Client: My target is a bacterial thioredoxin-dependent peroxiredoxin: MALNVGDKAPAFSAKDANGNTVSLAGLSGKKFVIYFYPKDDTPGCTKEACSFRDNWGTYRAQGIEVYGVSRDDAASHQAFASKYELPFSLLVDTDGSLSRAFDVDGGGYAKRVTFIVGPDGTIEQVYTTVNTATHATDILETIGA

The starting design is a 72-residue minibinder: SYSKEEKLKIFIRDSRRSYDRHISDKQQEVAELEAAGDDPAELAQKRRELAAAKERARVKMRALYRRLRRLQ

Structure prediction before any mutation:
Amino acid sequence: MALNVGDKAPAFSAKDANGNTVSLAGLSGKKFVIYFYPKDDTPGCTKEACSFRDNWGTYRAQGIEVYGVSRDDAASHQAFASKYELPFSLLVDTDGSLSRAFDVDGGGYAKRVTFIVGPDGTIEQVYTTVNTATHATDILETIGA
Amino acid sequence: SYSKEEKLKIFIRDSRRSYDRHISDKQQEVAELEAAGDDPAELAQKRRELAAAKERARVKMRALYRRLRRLQ
Repeated sequence: MALNVGDKAPAFSAKDANGNTVSLAGLSGKKFVIYFYPKDDTPGCTKEACSFRDNWGTYRAQGIEVYGVSRDDAASHQAFASKYELPFSLLVDTDGSLSRAFDVDGGGYAKRVTFIVGPDGTIEQVYTTVNTATHATDILETIGA
Repeated sequence: SYSKEEKLKIFIRDSRRSYDRHISDKQQEVAELEAAGDDPAELAQKRRELAAAKERARVKMRALYRRLRRLQ
């Protein structure tokens, strides 16, 4: 894996499903989760997204932003977020540039990898093994929420 | 902004709901395999997964409530 704990997160700029720009520079001063997943509205990816939804109150209370990333387009993300009532942003990575920047490109899809990025842009945790149903809670336990 | 105690109470609430949903999903998987009656190896595996999910929830929630008591 090219990115390790202690590395600076790569610069990025991406659109969410509503066309808003999200960038590393814009997230300066904020701790955030950026989690990559292969495809909207599939069983594992749905469980993972719903784990973050079910823990949203805690993430908000802790000041931790959440961004999900897949290569699906904005329309797919909108449908996915609406269907499962996802309160956090999904970033559009149709050309794979975000997945390649984070070195999680799986050849047409993003691998299931999660990064925790601190307020100074430093990677604080990397998860390459994910229990999709409990992932959001597992992260909170690790960081001592 | 929230105090440490308030943040922990929110985490306890969210964790309880998240574990309960996971356990409920596993219970449904077991019930479906029981009703089908045609895959005893998979049923045994899913029963072990359900038991593990319950035990994890019990252990983790106990630890969270212990933390809360120390703040109070």

Where do they meet?

Consultant: The site is mostly helical, taking in the target's Asp54 to Ala61 and Ala133 to Ala145. The binder's first helix lies across both stretches, while its second offers basic side chains to the target's Asp138 and Glu141. All structures and effects on binding here are computed predictions, not measurements. Each mutant is compared with the reference, meaning the best design so far.

Client: Is D14H likely to harm binding?

Consultant: Yes, it is predicted to be very harmful. Asp14, in the binder's first helix, rests against the target's Asn55 and hydrogen-bonds to the backbone of Gly57 and Thr58, as well as to the Thr58 side chain. With histidine there is no reliable bound arrangement. A small carboxylate suits backbone amides, and a bulkier ring probably cannot replace it.

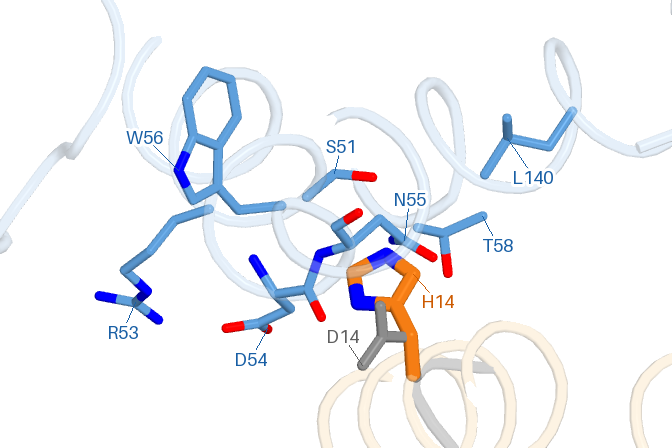
D14H laid onto the reference pose, with the old side chain gray, the new one orange and target residues, including Asp54, Asn55 and Thr58, blue. Throughout, dashed lines are the polar contacts of just the one model drawn; the text follows the consensus of the predictions, so the two can differ.

Client: In short, what is the expected effect of Y19M?

Consultant: It is expected to diminish binding. The binder's Tyr19, on the first helix, lies against the target's Thr137 and hydrogen-bonds to Glu141. Methionine holds neither contact. The links from binder Ser18 to target Thr137 and from binder Arg56 to target Asp138 also disappear, so the tyrosine may steady its neighbours.

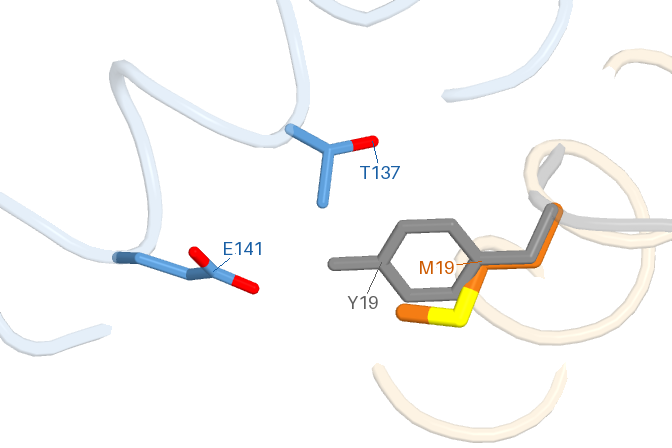
Y19M beside target residues Thr137 and Glu141.

Client: Does the R56M mutant bind more tightly or more loosely than the reference?

Consultant: Neither; it is predicted to bind about as well. Arg56, on the binder's second helix, forms salt bridges with the target's Asp138 and Glu141, whereas methionine only grazes Thr134. New packing of binder Phe11 on target Thr137 and binder Tyr19 on target Thr134 may compensate, or the bridges may simply add little.

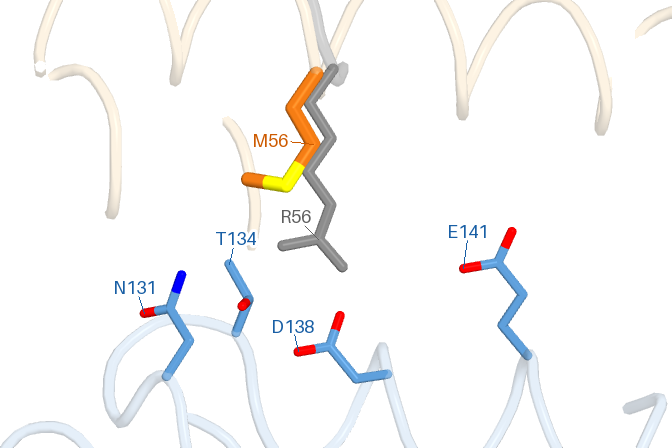
R56M with target residues Thr134, Asp138 and Glu141.

Client: Does S18R strengthen or weaken the complex?

Consultant: It greatly weakens the modelled complex. Ser18, midway along the binder's first helix, hydrogen-bonds to the target's Thr137. The arginine mutant cannot be placed with confidence, perhaps because a long, charged side chain does not fit there.

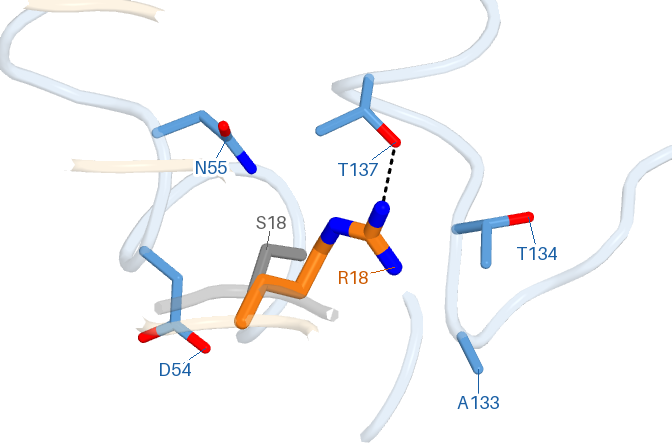
S18R among target residues Asp54, Asn55, Ala133 and Thr137.

Client: Is the R56H mutant a stronger or weaker binder than the reference?

Consultant: Neither, about on par in the prediction. Histidine gives up the salt bridges to the target's Asp138 and Glu141 and merely brushes Glu141. Nothing is gained elsewhere this time, which suggests those bridges are dispensable.

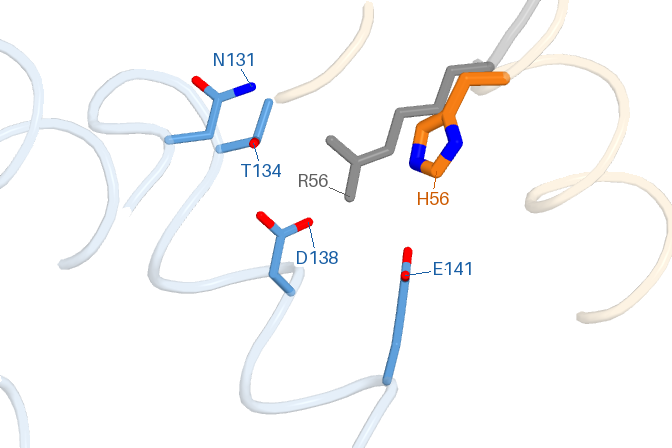
R56H with target residues Thr134, Asp138 and Glu141.

Client: Is I10F likely to be harmful?

Consultant: Yes, it is predicted to hurt binding. The binder's Ile10, early in the first helix, sits against the target's Gly57 and Thr58. Phenylalanine covers Gly57 and Ala61 instead, with a backbone hydrogen bond to Thr58, while binder Ser18 switches from target Thr137 to Asn55. The larger ring may nudge the helix into a poorer position.

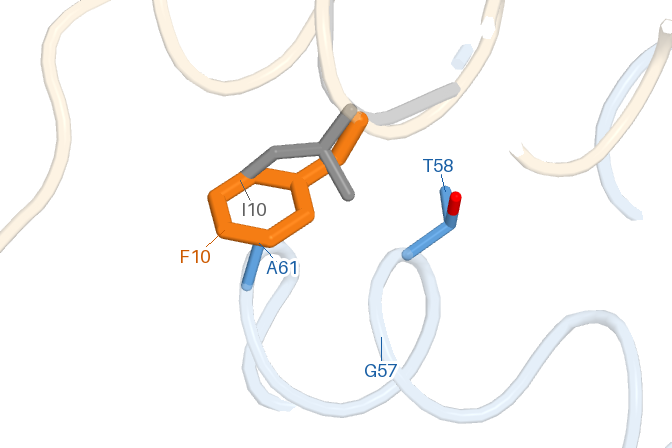
I10F beside target residues Gly57, Thr58 and Ala61.

Client: Briefly, what should I expect from Y19L?

Consultant: Binding is expected to diminish. Leucine loses the tyrosine's contacts with the target's Thr137 and Glu141. Binder Ser18 and Arg56 again let go of target Thr137 and Asp138, although binder Lys60 picks up Asp138. Together with methionine, this suggests that hydrophobicity alone cannot replace the ring and its hydroxyl.

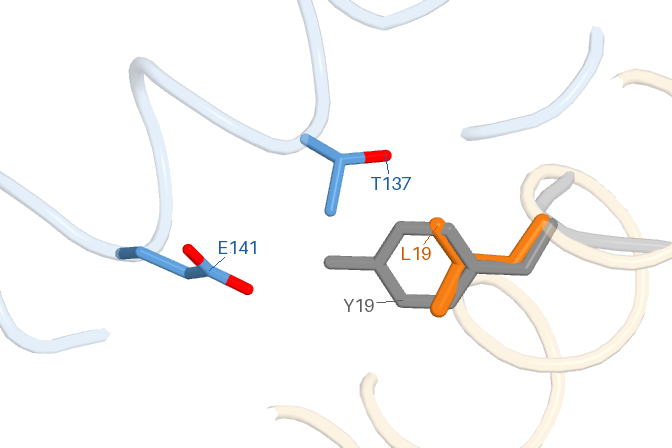
Y19L beside target residues Thr137 and Glu141.

Client: Does the S15T mutant bind more tightly or more loosely?

Consultant: More loosely, by prediction. At this first-helix position, serine and threonine both only skim the target's Asn55 and Thr137. However, binder Tyr19 no longer rests on Thr137, so the added methyl group may disturb the neighbouring fit.

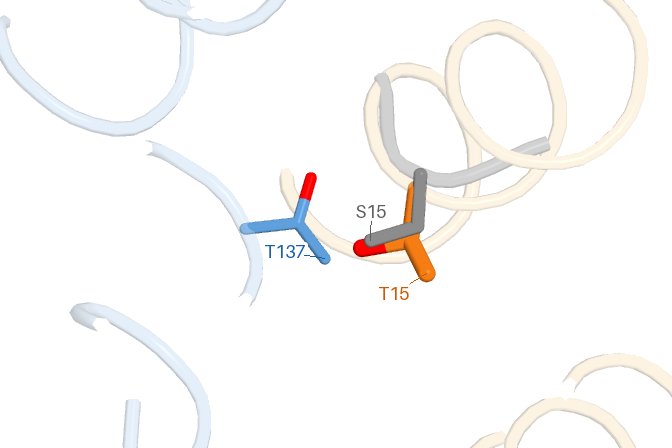
S15T next to target residue Thr137.

Client: Does D14P strengthen or weaken the complex?

Consultant: It is predicted to weaken it severely. No dependable pose remains. Proline cannot reproduce the aspartate's hydrogen bonds to the target's Gly57 and Thr58, and it may also distort the binder's helix.

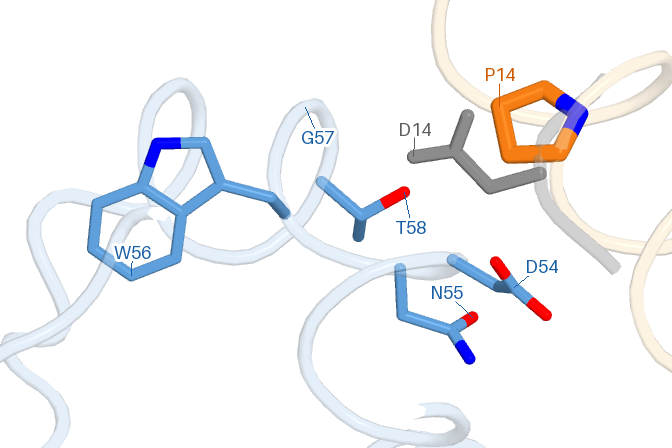
D14P laid onto the reference pose, with target residues Asn55, Gly57 and Thr58.

Client: Is the S15D mutant a stronger or weaker binder?

Consultant: Far weaker, as computed. Serine makes only glancing contact with the target's Asn55 and Thr137, yet aspartate leaves the binder without a convincing placement. A charge may be hard to accommodate in that space, particularly near the target's Glu141.

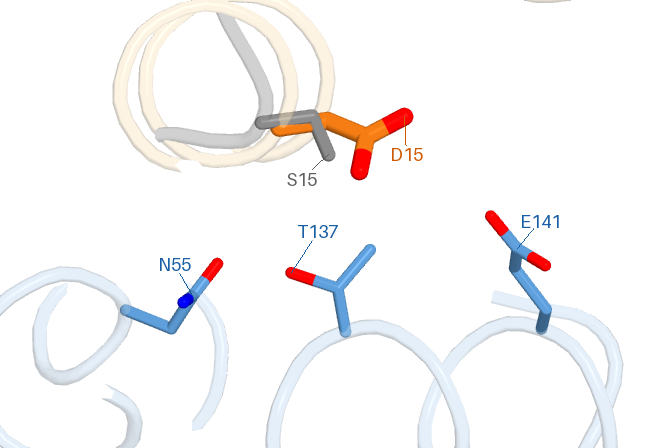
S15D with target residues Asn55, Thr137 and Glu141.

Client: Is F11E likely to harm binding?

Consultant: Yes, the predicted harm is large. Phe11, on the binder's first helix, nestles among the target's Thr58, Leu140 and Ala145. With glutamate, the binding mode becomes uncertain. This largely nonpolar patch probably suits a broad ring much better than a carboxylate, which prefers water.

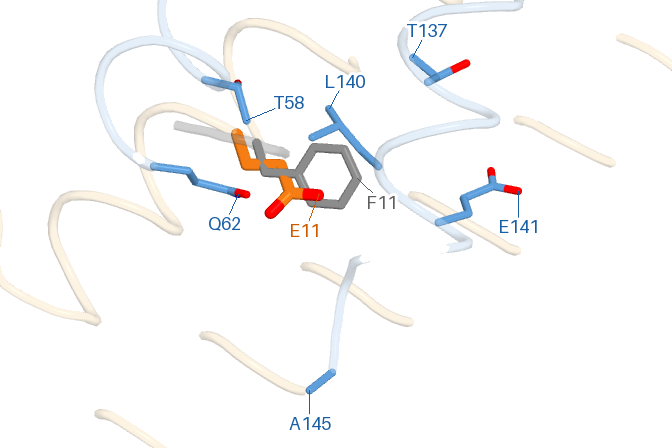
F11E among target residues Thr58, Leu140 and Ala145.

Client: For my report, what is the expected effect of H22A?

Consultant: Essentially none is expected. His22, further along the binder's first helix, leans on the target's loop residues Ala133 and Thr134. Alanine makes no lasting contact, so that packing seems to contribute little. The starting design is still the reference.

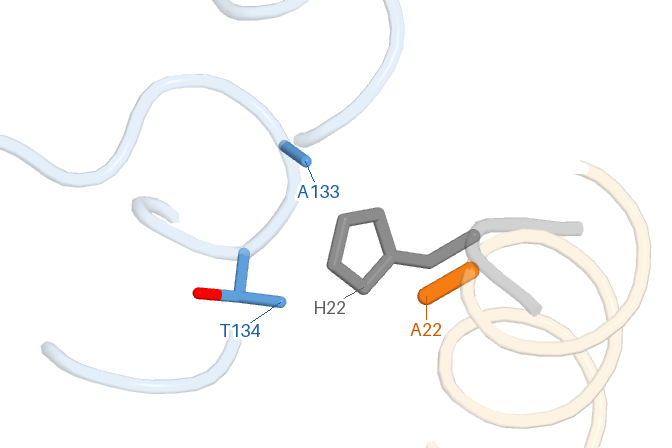
H22A beside target residues Ala133 and Thr134.

Client: Does the K26L mutant bind more tightly or more loosely?

Consultant: More tightly in the prediction, and it becomes the reference. Neither lysine nor leucine at this first-helix position steadily touches the target, and binder Lys7 loses its contact with target Ala61. The contacts do not explain the gain.

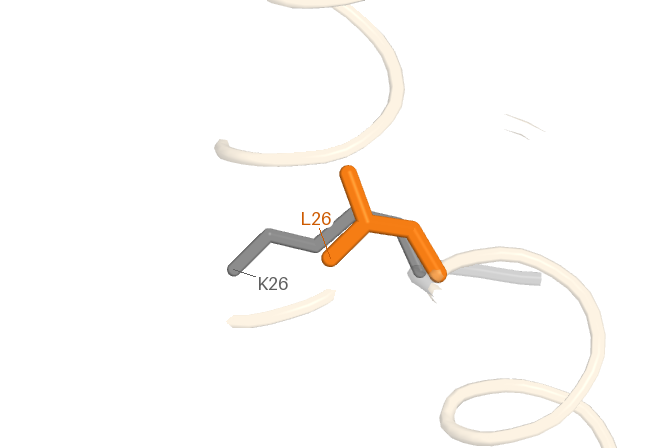
K26L, with no target residue close enough to be drawn.

Client: Does adding A36K strengthen or weaken the complex?

Consultant: It is predicted to do neither, so it is not kept. At the far end of the binder's first helix, neither side chain engages the target. Binder Lys7 regains target Ala61, without evident benefit.

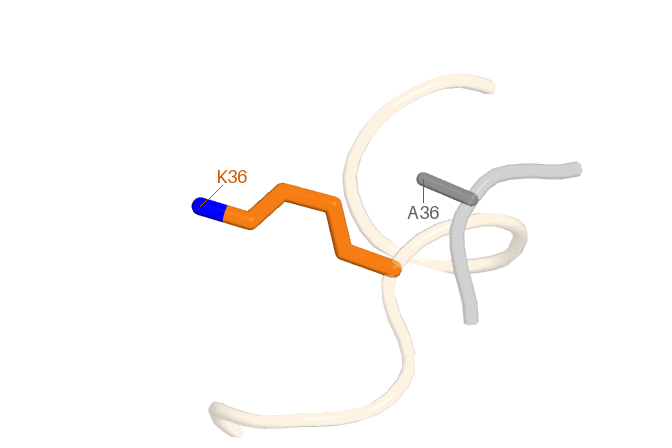
A36K, with no target residue close enough to be drawn.

Client: Is the S18E mutant a stronger or weaker binder than the reference?

Consultant: It is predicted to be much weaker. In this reference, binder Ser18 only lightly touches the target's Asp54, Asn55 and Thr137. Glutamate hydrogen-bonds to the target's Ser51, Asn55 and Thr137 and presses against Ser51 and Thr134, while binder Ile10, Phe11 and Tyr19 gain contacts too. The cost of burying a negative charge near the target's Asp54 may outweigh all of that.

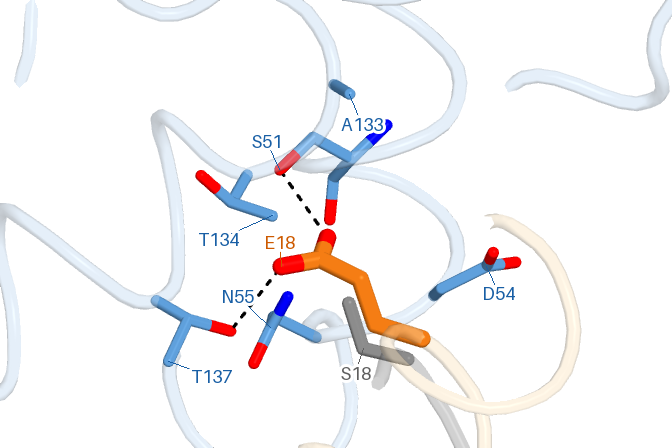
S18E among target residues Ser51, Asp54, Asn55 and Thr137.

Client: Is L64K likely to be harmful?

Consultant: No, it is predicted to be beneficial, and it joins K26L in the reference. Leu64, on the binder's second helix, has no stable target contact, whereas lysine forms a salt bridge with the target's Glu141, which binder Lys60 gives up. Binder Phe11 now also touches Glu141, Lys7 returns to target Ala61, and binder Arg17 hydrogen-bonds to the backbone of target Asp54, though binder Arg21 stops packing there. Reaching Glu141 from this position may seat the whole binder better.

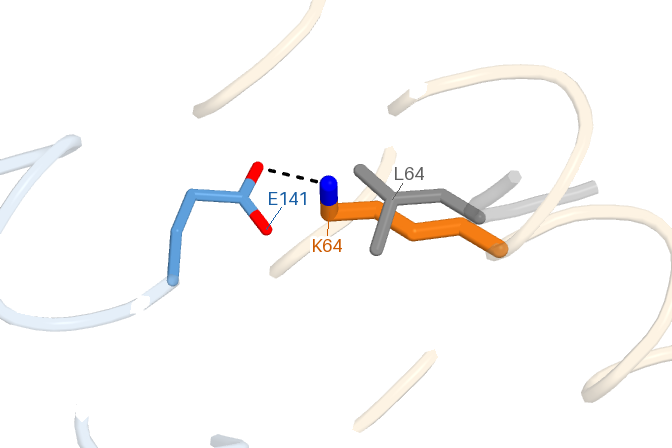
L64K beside target residue Glu141.

Client: In short, what is the expected effect of S18N?

Consultant: It is expected to enhance binding, and it is carried forward. In the current reference, binder Ser18 hydrogen-bonds to the target's Asn55. Asparagine keeps that bond, adds others to the target's Ser51, Thr137 and the Ala133 backbone, and fits against Ser51 and Asp54. Binder Tyr19 loses its hydrogen bond to target Glu141 but gains packing on Thr134. A compact, neutral amide can both donate and accept hydrogen bonds, so it probably joins the two stretches of the site without the length or charge of arginine and glutamate.

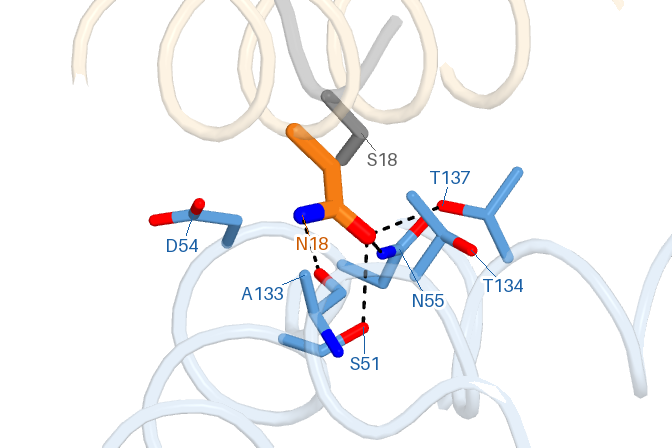
S18N among target residues Ser51, Asn55, Ala133 and Thr137.

Client: Does the F11V mutant bind more tightly or more loosely?

Consultant: Far more loosely, as modelled. Binder Phe11 now lies against the target's Thr58, Leu140, Glu141 and Ala145, whereas valine scarcely reaches Thr58, Gln62 and Ala145. Binder Arg67 also loses its hydrogen bond to the Ala145 backbone. Valine is nonpolar but apparently too small to fill the patch.

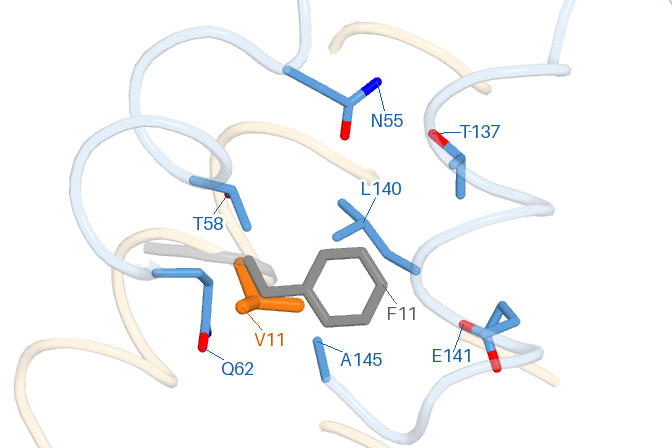
F11V among target residues Thr58, Gln62, Leu140 and Ala145.

Client: Which design is best overall?

Consultant: The one carrying K26L, L64K and S18N, which has a confident modelled interface and is predicted to bind far better than the start: SYSKEEKLKIFIRDSRRNYDRHISDLQQEVAELEAAGDDPAELAQKRRELAAAKERARVKMRAKYRRLRRLQ

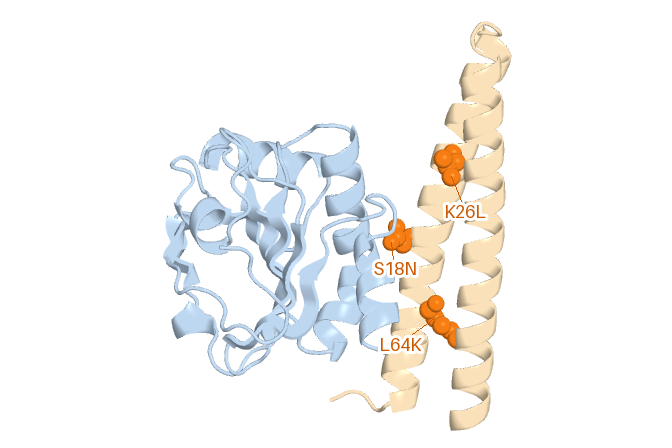
The whole final complex, with the target pale blue, the binder pale orange and the side chains that differ from the start as orange spheres.

Client: What does this target want from a binder?

Consultant: The predictions favor a first helix that carries the interface through a large nonpolar ring at Phe11, for the patch around target Leu140, and a short carboxylate at Asp14, for the backbone of target Gly57 and Thr58. They also favor a neutral amide at binder Asn18, spanning target Ser51, Asn55 and Thr137, and the ring of binder Tyr19 against target Thr134 and Thr137.

Around that core, they prefer the binder's Ile10 to phenylalanine, a small Ser15, and a positive Lys64 facing target Glu141. Binder Leu26 is favored for reasons the contacts leave open, while His22, Ala36 and Arg56 tolerate the replacements tried. On the binder, the predictions argue against charge at positions 11, 15 and 18, histidine or proline at 14, and aliphatic substitutes for the rings at 11 and 19.